# Side-chain substitutions in a minibinder against a bacterial methyl-accepting chemotaxis protein

A site that mixes nonpolar surface with charged side chains and loop backbone poses a problem of placement: a binder must cover the nonpolar groups without leaving the polar ones short of water or partners. The site considered here, formed by helices and a short loop, belongs to a bacterial methyl-accepting chemotaxis protein of the hemerythrin family. The binder is a helical minibinder of 77 residues. All structures and binding outcomes are computed predictions, not measurements.

Target sequence: MEKLDKIEWDEKLSVDIPEIDELQKKMFALLNVLIDLKLKNKDAKECSNMVAEINEYSRYFFSKEEEYLRKAGYPEIDTHAKEHRKFIKNTISLRRQVTEDKDNLNYEVIRQMRNWLVDHIITSDLMYVPFLRTTAYLKDLKK

Starting binder sequence: SIMDDMEFVIVMYVRKGIPGGLKAFRAFRSGREDELHAILQDIADNGQPTLAALAAASDDDESDESYERLWERLLNQ

In silico complex, binder last:
Amino acid sequence: MEKLDKIEWDEKLSVDIPEIDELQKKMFALLNVLIDLKLKNKDAKECSNMVAEINEYSRYFFSKEEEYLRKAGYPEIDTHAKEHRKFIKNTISLRRQVTEDKDNLNYEVIRQMRNWLVDHIITSDLMYVPFLRTTAYLKDLKK
Amino acid sequence: SIMDDMEFVIVMYVRKGIPGGLKAFRAFRSGREDELHAILQDIADNGQPTLAALAAASDDDESDESYERLWERLLNQ
Repeated sequence: MEKLDKIEWDEKLSVDIPEIDELQKKMFALLNVLIDLKLKNKDAKECSNMVAEINEYSRYFFSKEEEYLRKAGYPEIDTHAKEHRKFIKNTISLRRQVTEDKDNLNYEVIRQMRNWLVDHIITSDLMYVPFLRTTAYLKDLKK
Repeated sequence: SIMDDMEFVIVMYVRKGIPGGLKAFRAFRSGREDELHAILQDIADNGQPTLAALAAASDDDESDESYERLWERLLNQ
């Protein structure tokens, strides 16, 4: 069974919105706590509670990001939000599985969560950055 | 660059069938900067087209066309 190293946020993941960047960093921090719980062989209740905390925080993070995009009129917001809902459903399912058997939380599952988050940022979040920068530029021209 | 960002946004508007997207593209290609900004600002102020406007898109629509193919076709006009 392969261990998973701690997950680090990288400047290449920045969307140039400090509030959103900090929310991303917190998501990585929560995943690192989950890795720690697995390393320390914590019981099913502690692990499932941490998955529940990840679920709650990801709902907050995605809600804040979607609010920014809807206010700006981002044309691809519905497609973007669908990806968020898929992650949320997966964390609900994972919590249930970990409650039944703590060994359902393994390093491969945690790796898949990390990979999804990184891939989502690179492929979906960074696509909205040109739109938001253009919107801000046009607003500055009116001043 | 802001010009690269605007190009990306223009193509996104054209792909989505946003009214004014093609006019924005033409202004962009021709270097008519003041006209481009006014068109993009008008699009931003008026929001997304309604479902009725999208449904009225031409039978010649290119909705299944890839981003790269659409962009190449627009540049070769």

In the starting model, binder helix 1 lies across the target helix that carries M127, P130, F131, R133, T134 and Y137, and reaches the target loop at Y74 to E76. Binder helix 3 meets target Y137, L138, L141 and K142, and also touches the loop at G73 and P75. Each variant introduces one substitution into the binder and is compared with the running best, which is initially the starting design.

## Helix 2 and the first turns of helix 1

For K23→F, in helix 2, the predicted direction of binding is steeply downward. Binder K23 has no persistent partner on the target, and the phenylalanine variant cannot be placed reliably, so contacts do not explain the result. An indirect effect on the binder's own fold is possible.

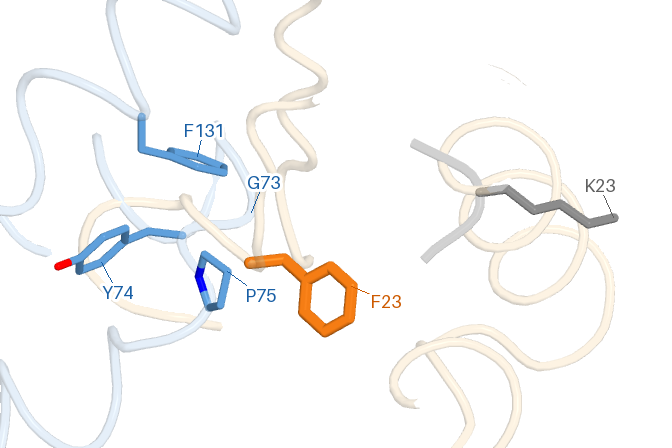
K23→F is overlaid on the earlier design's pose, with the old side chain in gray, the new one in orange, and target G73, Y74, P75 and F131 in blue. Only one of the repeated predictions is pictured each time, with dashes for its possible hydrogen bonds; the text follows the consensus of the predictions, so the two can differ.

Once F8→A is in helix 1, affinity is expected to be about unchanged, and the starting design is retained. The phenylalanine rests against target M127 and P130, whereas alanine reaches only P130. The ring and its contact with M127 therefore appear to contribute little on balance.

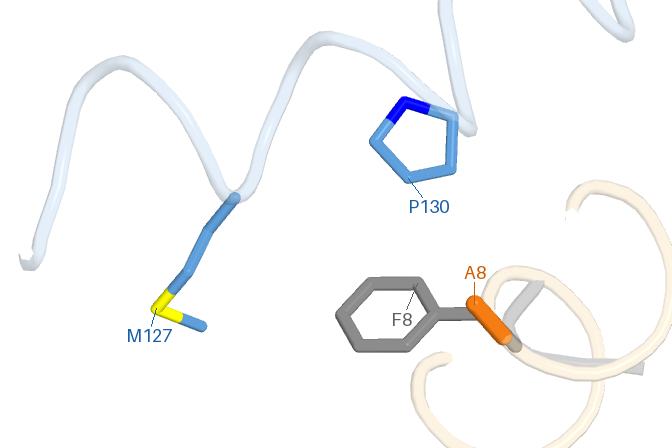
F8→A is shown with target M127 and P130.

Benchmarked against the running best, the I2→F variant ranks lower for predicted binding. Binder I2, at the start of helix 1, lies against target Y137. With phenylalanine the binding arrangement is uncertain, and no new contacts can be assigned. An aromatic ring may fit beside this tyrosine less well than the smaller branched chain does.

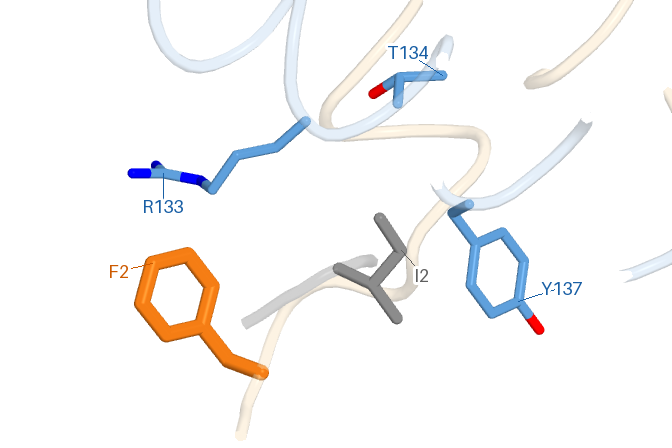
I2→F is overlaid on the earlier design's pose, beside target R133, T134 and Y137.

## The nonpolar contacts of helices 1 and 3

The substitution H37→I, in helix 3, improves predicted affinity and is carried forward. Histidine touches target Y137, L138 and L141. Isoleucine touches only L141, and the binder shifts on the target. A purely aliphatic side chain plausibly suits this leucine-bearing surface better than a polar imidazole, although the benefit could also come from the repositioning.

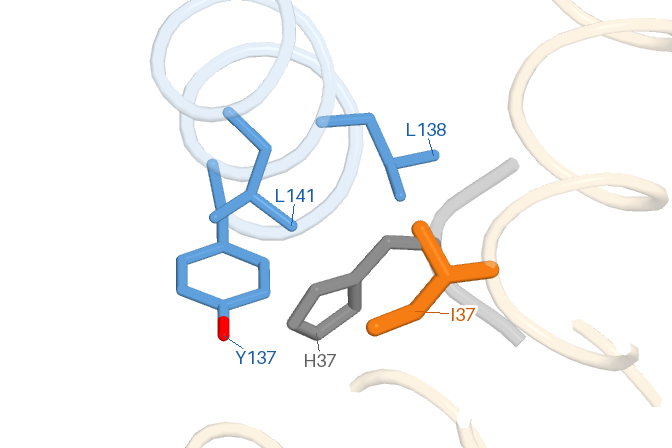
H37→I is shown with target Y137, L138 and L141.

With M12→V, in helix 1, predicted binding moves downward. In the running best, methionine extends along target Y74, P75 and E76. Valine keeps P75 and meets target F131, while the binder shifts and its F8 also reaches F131. These additions apparently do not replace the loop coverage of a long, flexible side chain. Valine's lower helix propensity may add to the cost.

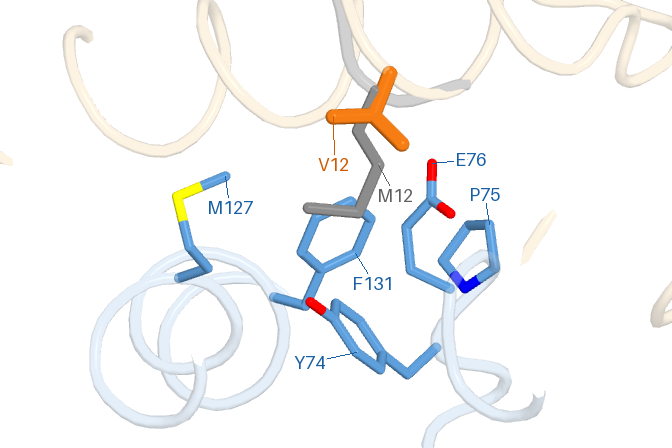
M12→V is shown with target Y74, P75, E76, M127 and F131.

Once M6→Y is in helix 1, affinity is predicted to be much lower. Binder M6 sits against target Y137, and the tyrosine variant yields no dependable model of the complex. Methionine can mould its nonpolar, sulfur-containing chain to an aromatic ring, a fit that a rigid phenol may be unable to reproduce.

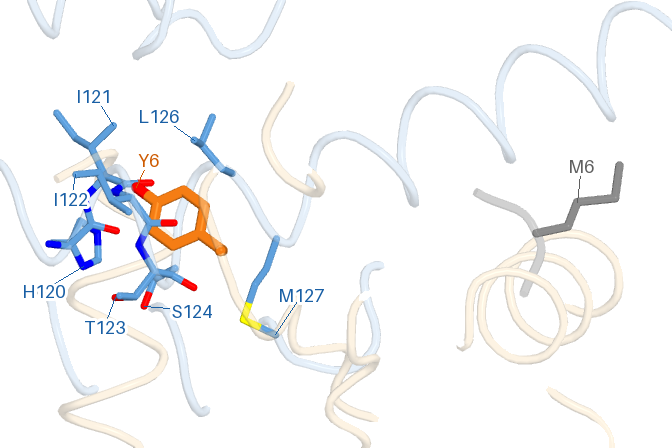
M6→Y is overlaid on the earlier design's pose, with target residues including H120, S124, L126 and M127.

Compared with the running best, the M6→N variant ranks far lower for computed binding. The methionine contact with target Y137 again gives way to an uncertain placement. Since both a large aromatic residue and a small polar amide fare poorly, the position seems to need methionine's combination of reach, flexibility and nonpolar character.

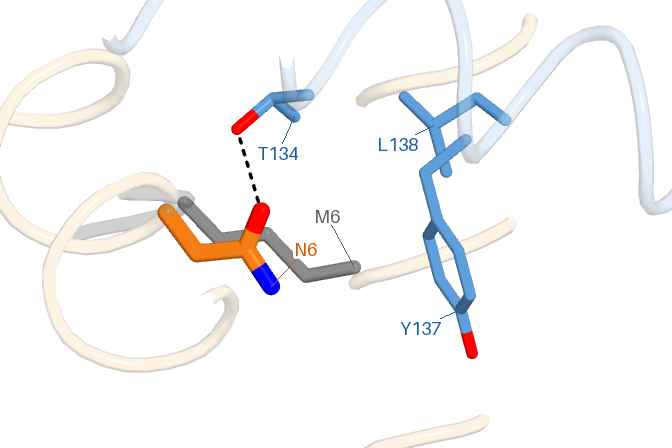
M6→N is shown with target T134, Y137 and L138.

## Along the target helix from P130 to K142

The substitution E7→R, in helix 1, improves modelled affinity and joins H37→I in the running best. Neither the glutamate nor the arginine makes a lasting contact with the target, so the interface offers no direct explanation. The charge reversal might act through interactions within the binder or through longer-range electrostatics.

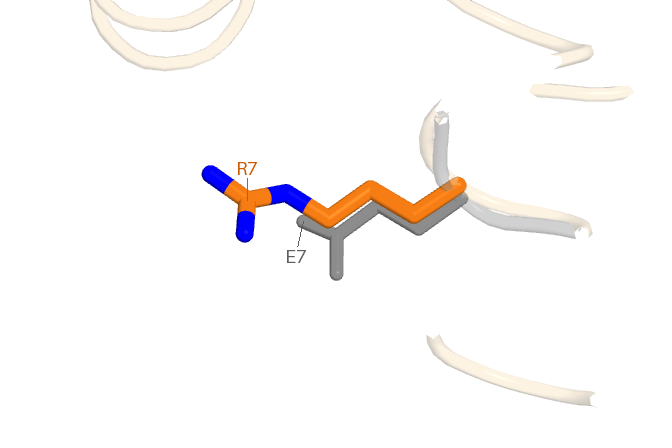
E7→R is shown with no target residue close enough to be drawn.

For I37→R, in helix 3, the predicted change in binding is downward. Isoleucine contacts target L141, and arginine reaches both L138 and L141, but in doing so brings a charge near nonpolar side chains. Histidine and arginine each touch more of this patch than isoleucine yet rank below it, which suggests that nonpolar character matters more here than reach.

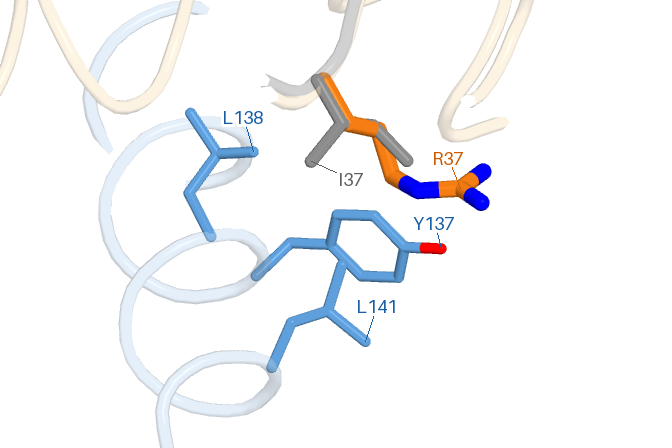
I37→R is shown with target Y137, L138 and L141.

With D45→Y in helix 3, affinity is expected to be lower. The aspartate forms a salt bridge with target K142. Tyrosine instead leans against target K139, and binder Y67 loses its contact with target M127. A neutral ring is probably a poor exchange for a carboxylate beside these lysines.

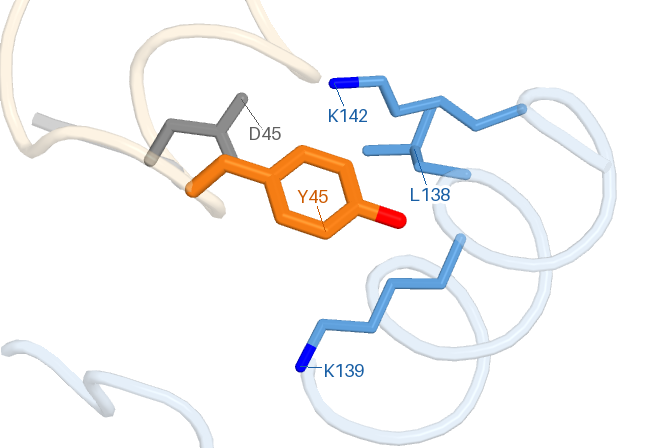
D45→Y is shown with target L138, K139 and K142.

Set against the running best, the D5→S variant ranks lower for predicted binding. Binder D5, in helix 1, lies against target P130 and R133 and forms a salt bridge with the arginine. Serine retains only the P130 contact. It is shorter and uncharged, so the missing interaction with R133 is the likely cause.

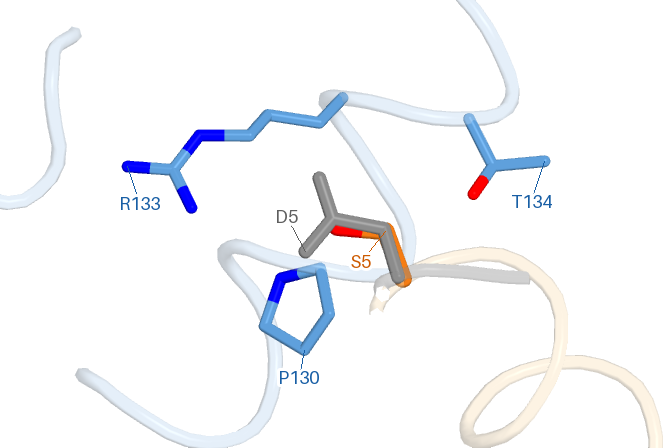
D5→S is shown with target P130, R133 and T134.

The substitution Y13→I, in helix 1, weakens predicted affinity. Tyrosine spans target P75 and F131, whereas isoleucine finds no consistent partner. Binder I18 comes into contact with P75, but this does not make up the difference. Proline and phenylalanine both associate well with aromatic rings, which may be why tyrosine suits the junction of loop and helix.

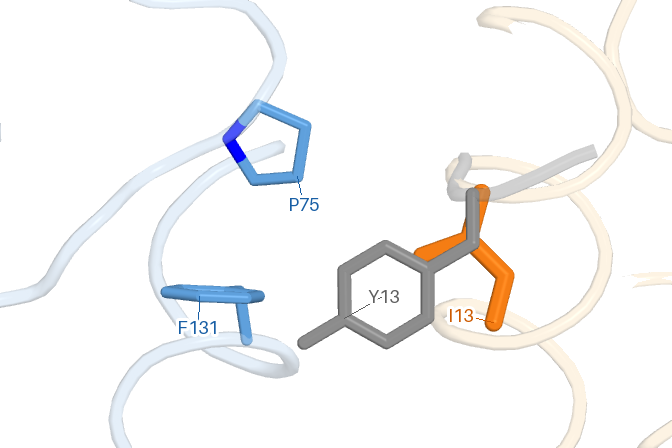
Y13→I is shown with target P75 and F131.

With D45→L, computed binding moves downward. Leucine lies against target K139 and K142 but cannot form the aspartate's salt bridge with K142, and binder M12 loses a contact with target F131. Together with the tyrosine variant, this suggests that nonpolar contact with the lysines is worth less than pairing with their charge.

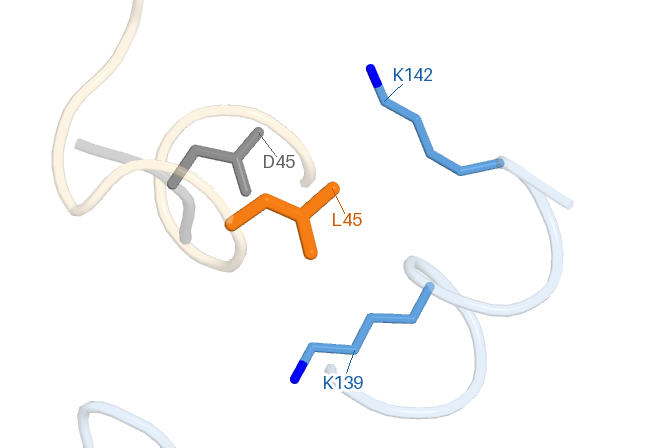
D45→L is shown with target K139 and K142.

## The rim of the interface

Once A44→D is in helix 3, affinity is predicted to be lower. Neither residue engages the target consistently, so the contacts leave the loss unexplained. Aspartate favors helices less than alanine does, and here it adds a negative charge next to binder D45. Either effect could disturb the helix.

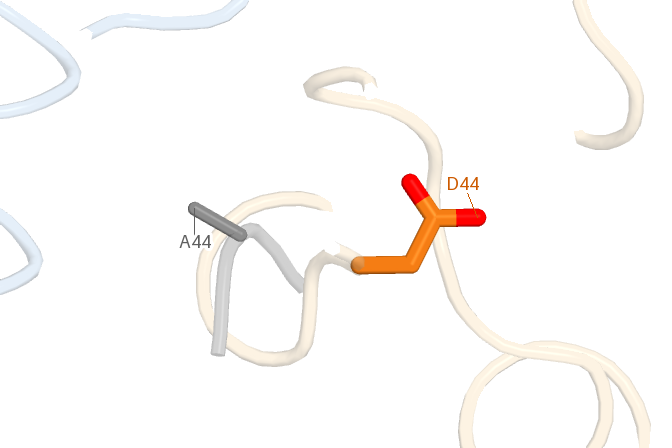
A44→D is shown with the old binder overlaid on the new pose and no target residue close enough to be drawn.

Benchmarked against the running best, the L54→D variant ranks about equally for predicted binding and is not carried forward. Binder L54, in helix 3, only grazes target D78, and the new aspartate has no regular contact with the target. The position is probably peripheral enough to tolerate this marked change in chemistry.

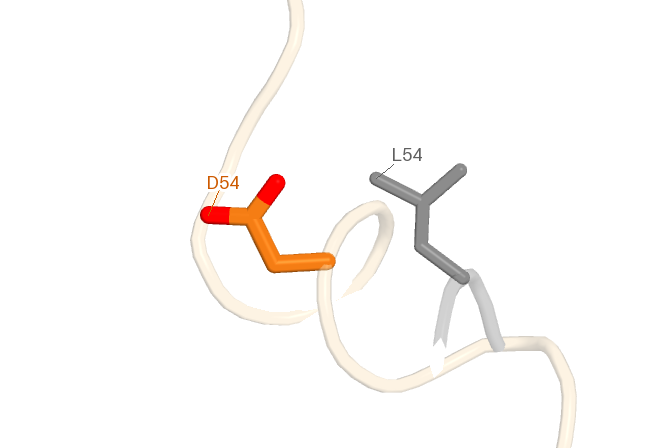
L54→D is shown with the old binder overlaid on the new pose and no target residue within drawing range.

The substitution R15→Y, in helix 1, weakens modelled affinity. In the running best, the arginine forms a salt bridge with target E76, which tyrosine merely brushes. A new salt bridge appears between binder D60 and target K82, but it seems not to compensate for the lost charge pair at the loop.

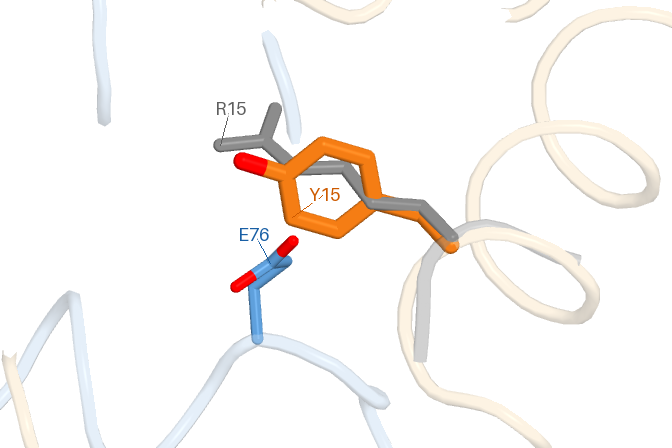
R15→Y is shown with target E76.

For D5→Y, in helix 1, the predicted direction of binding is sharply downward. Like aspartate, tyrosine contacts target P130 and R133, but a hydrogen bond to R133 takes the place of the salt bridge. The loss is larger than with serine, suggesting that added bulk imposes a cost beyond removal of the charge.

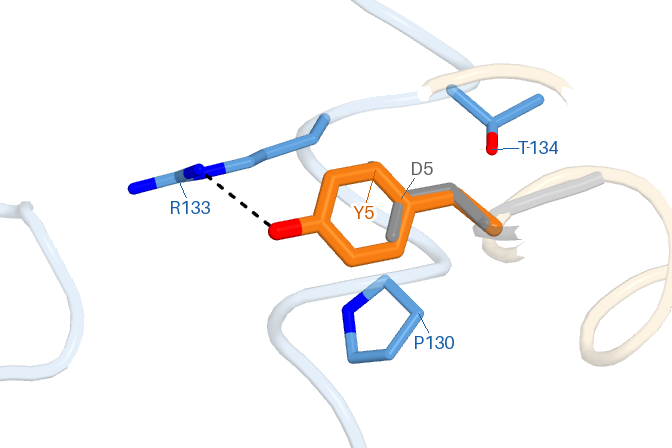
D5→Y is shown with target P130, R133 and T134.

Once D5→L is in the sequence, expected affinity is much lower. Leucine preserves the contacts with target P130 and R133 without the salt bridge, and binder M12 gains a contact with target M127. Serine, tyrosine and leucine all remove the carboxylate and all rank below aspartate. The simplest reading is that the position needs a negative charge, and that larger, more hydrophobic replacements suit the arginine's surroundings least.

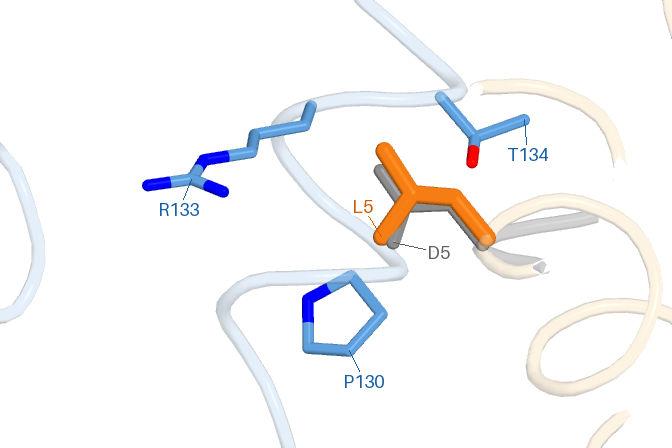
D5→L is shown with target P130, R133 and T134.

Compared with the running best, the G47→I variant ranks higher for predicted binding and is carried forward. Glycine at this helix 3 position has no sustained target contact, whereas isoleucine rests on target G73. Binder L51 also reaches G73, and binder Q48 gains hydrogen bonds to the backbone of target R70 and K71, while binder K16 loses its contact with target E76. Because a target glycine leaves its backbone accessible, the added side chain may fill a gap over the loop. Replacing the binder's own glycine may also steady helix 3, and this variant does not separate the two effects.

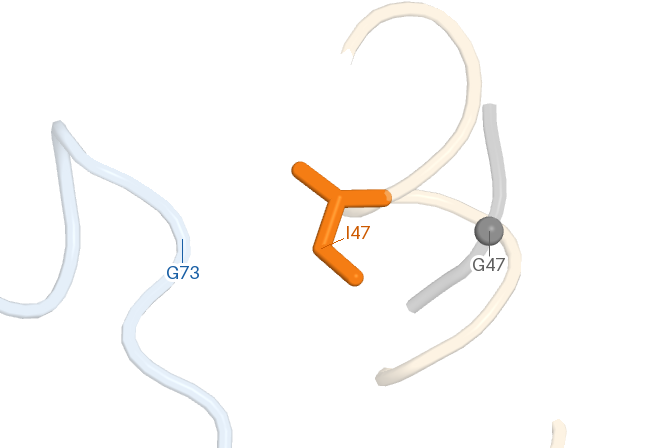
G47→I is shown with target G73.

## The assembled interface

The best design of the series carries E7→R, H37→I and G47→I. It ranks far above the starting design for predicted binding, and its interface is modelled with confidence.

Final binder sequence: SIMDDMRFVIVMYVRKGIPGGLKAFRAFRSGREDELIAILQDIADNIQPTLAALAAASDDDESDESYERLWERLLNQ

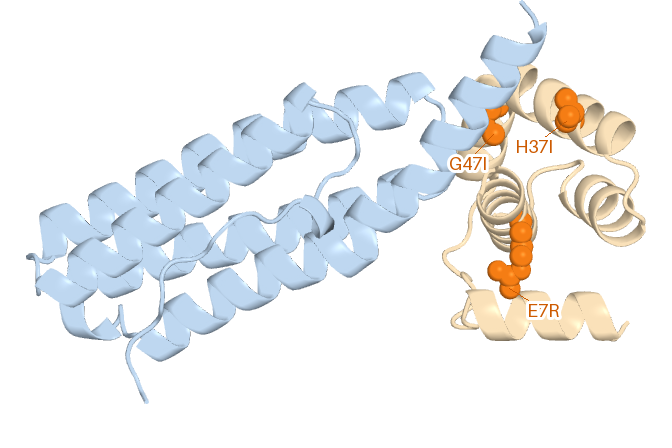
The whole final complex is shown with the target in pale blue, the binder in pale orange, and the side chains that differ from the start as orange spheres.

## What this target wants from a binder

The predictions favor a nonpolar face on binder helix 1, with flexible methionines at position 6, against target Y137, and position 12, against target Y74, P75 and F131. They prefer an aromatic tyrosine to isoleucine at position 13 and isoleucine to phenylalanine at position 2. On helix 3, they favor aliphatic side chains at position 37, against target L141, and position 47, over target G73. In the final model, binder V9, L40 and L51 extend the nonpolar surface, K16, Q41 and Q48 hydrogen-bond to target backbone, and binder Y67 hydrogen-bonds to target E76, although no variant tests these positions.

Around this surface, the predictions favor complementary charges: binder D5 for target R133, binder D45 for target K142, and binder R15 near target E76, although that last salt bridge is not among the final model's contacts. They also prefer arginine to glutamate at binder position 7, with no contact to account for it. Binder positions 8 and 54 tolerate the replacements tried.

The changes to avoid, according to the predictions, are neutral replacements of the paired charges, especially bulky ones at binder position 5, exchange of M6 for an aromatic or polar residue, shortening of M12, and a positive charge at position 37. Binder positions without target contacts also call for care, since K23→F and A44→D both lower predicted binding.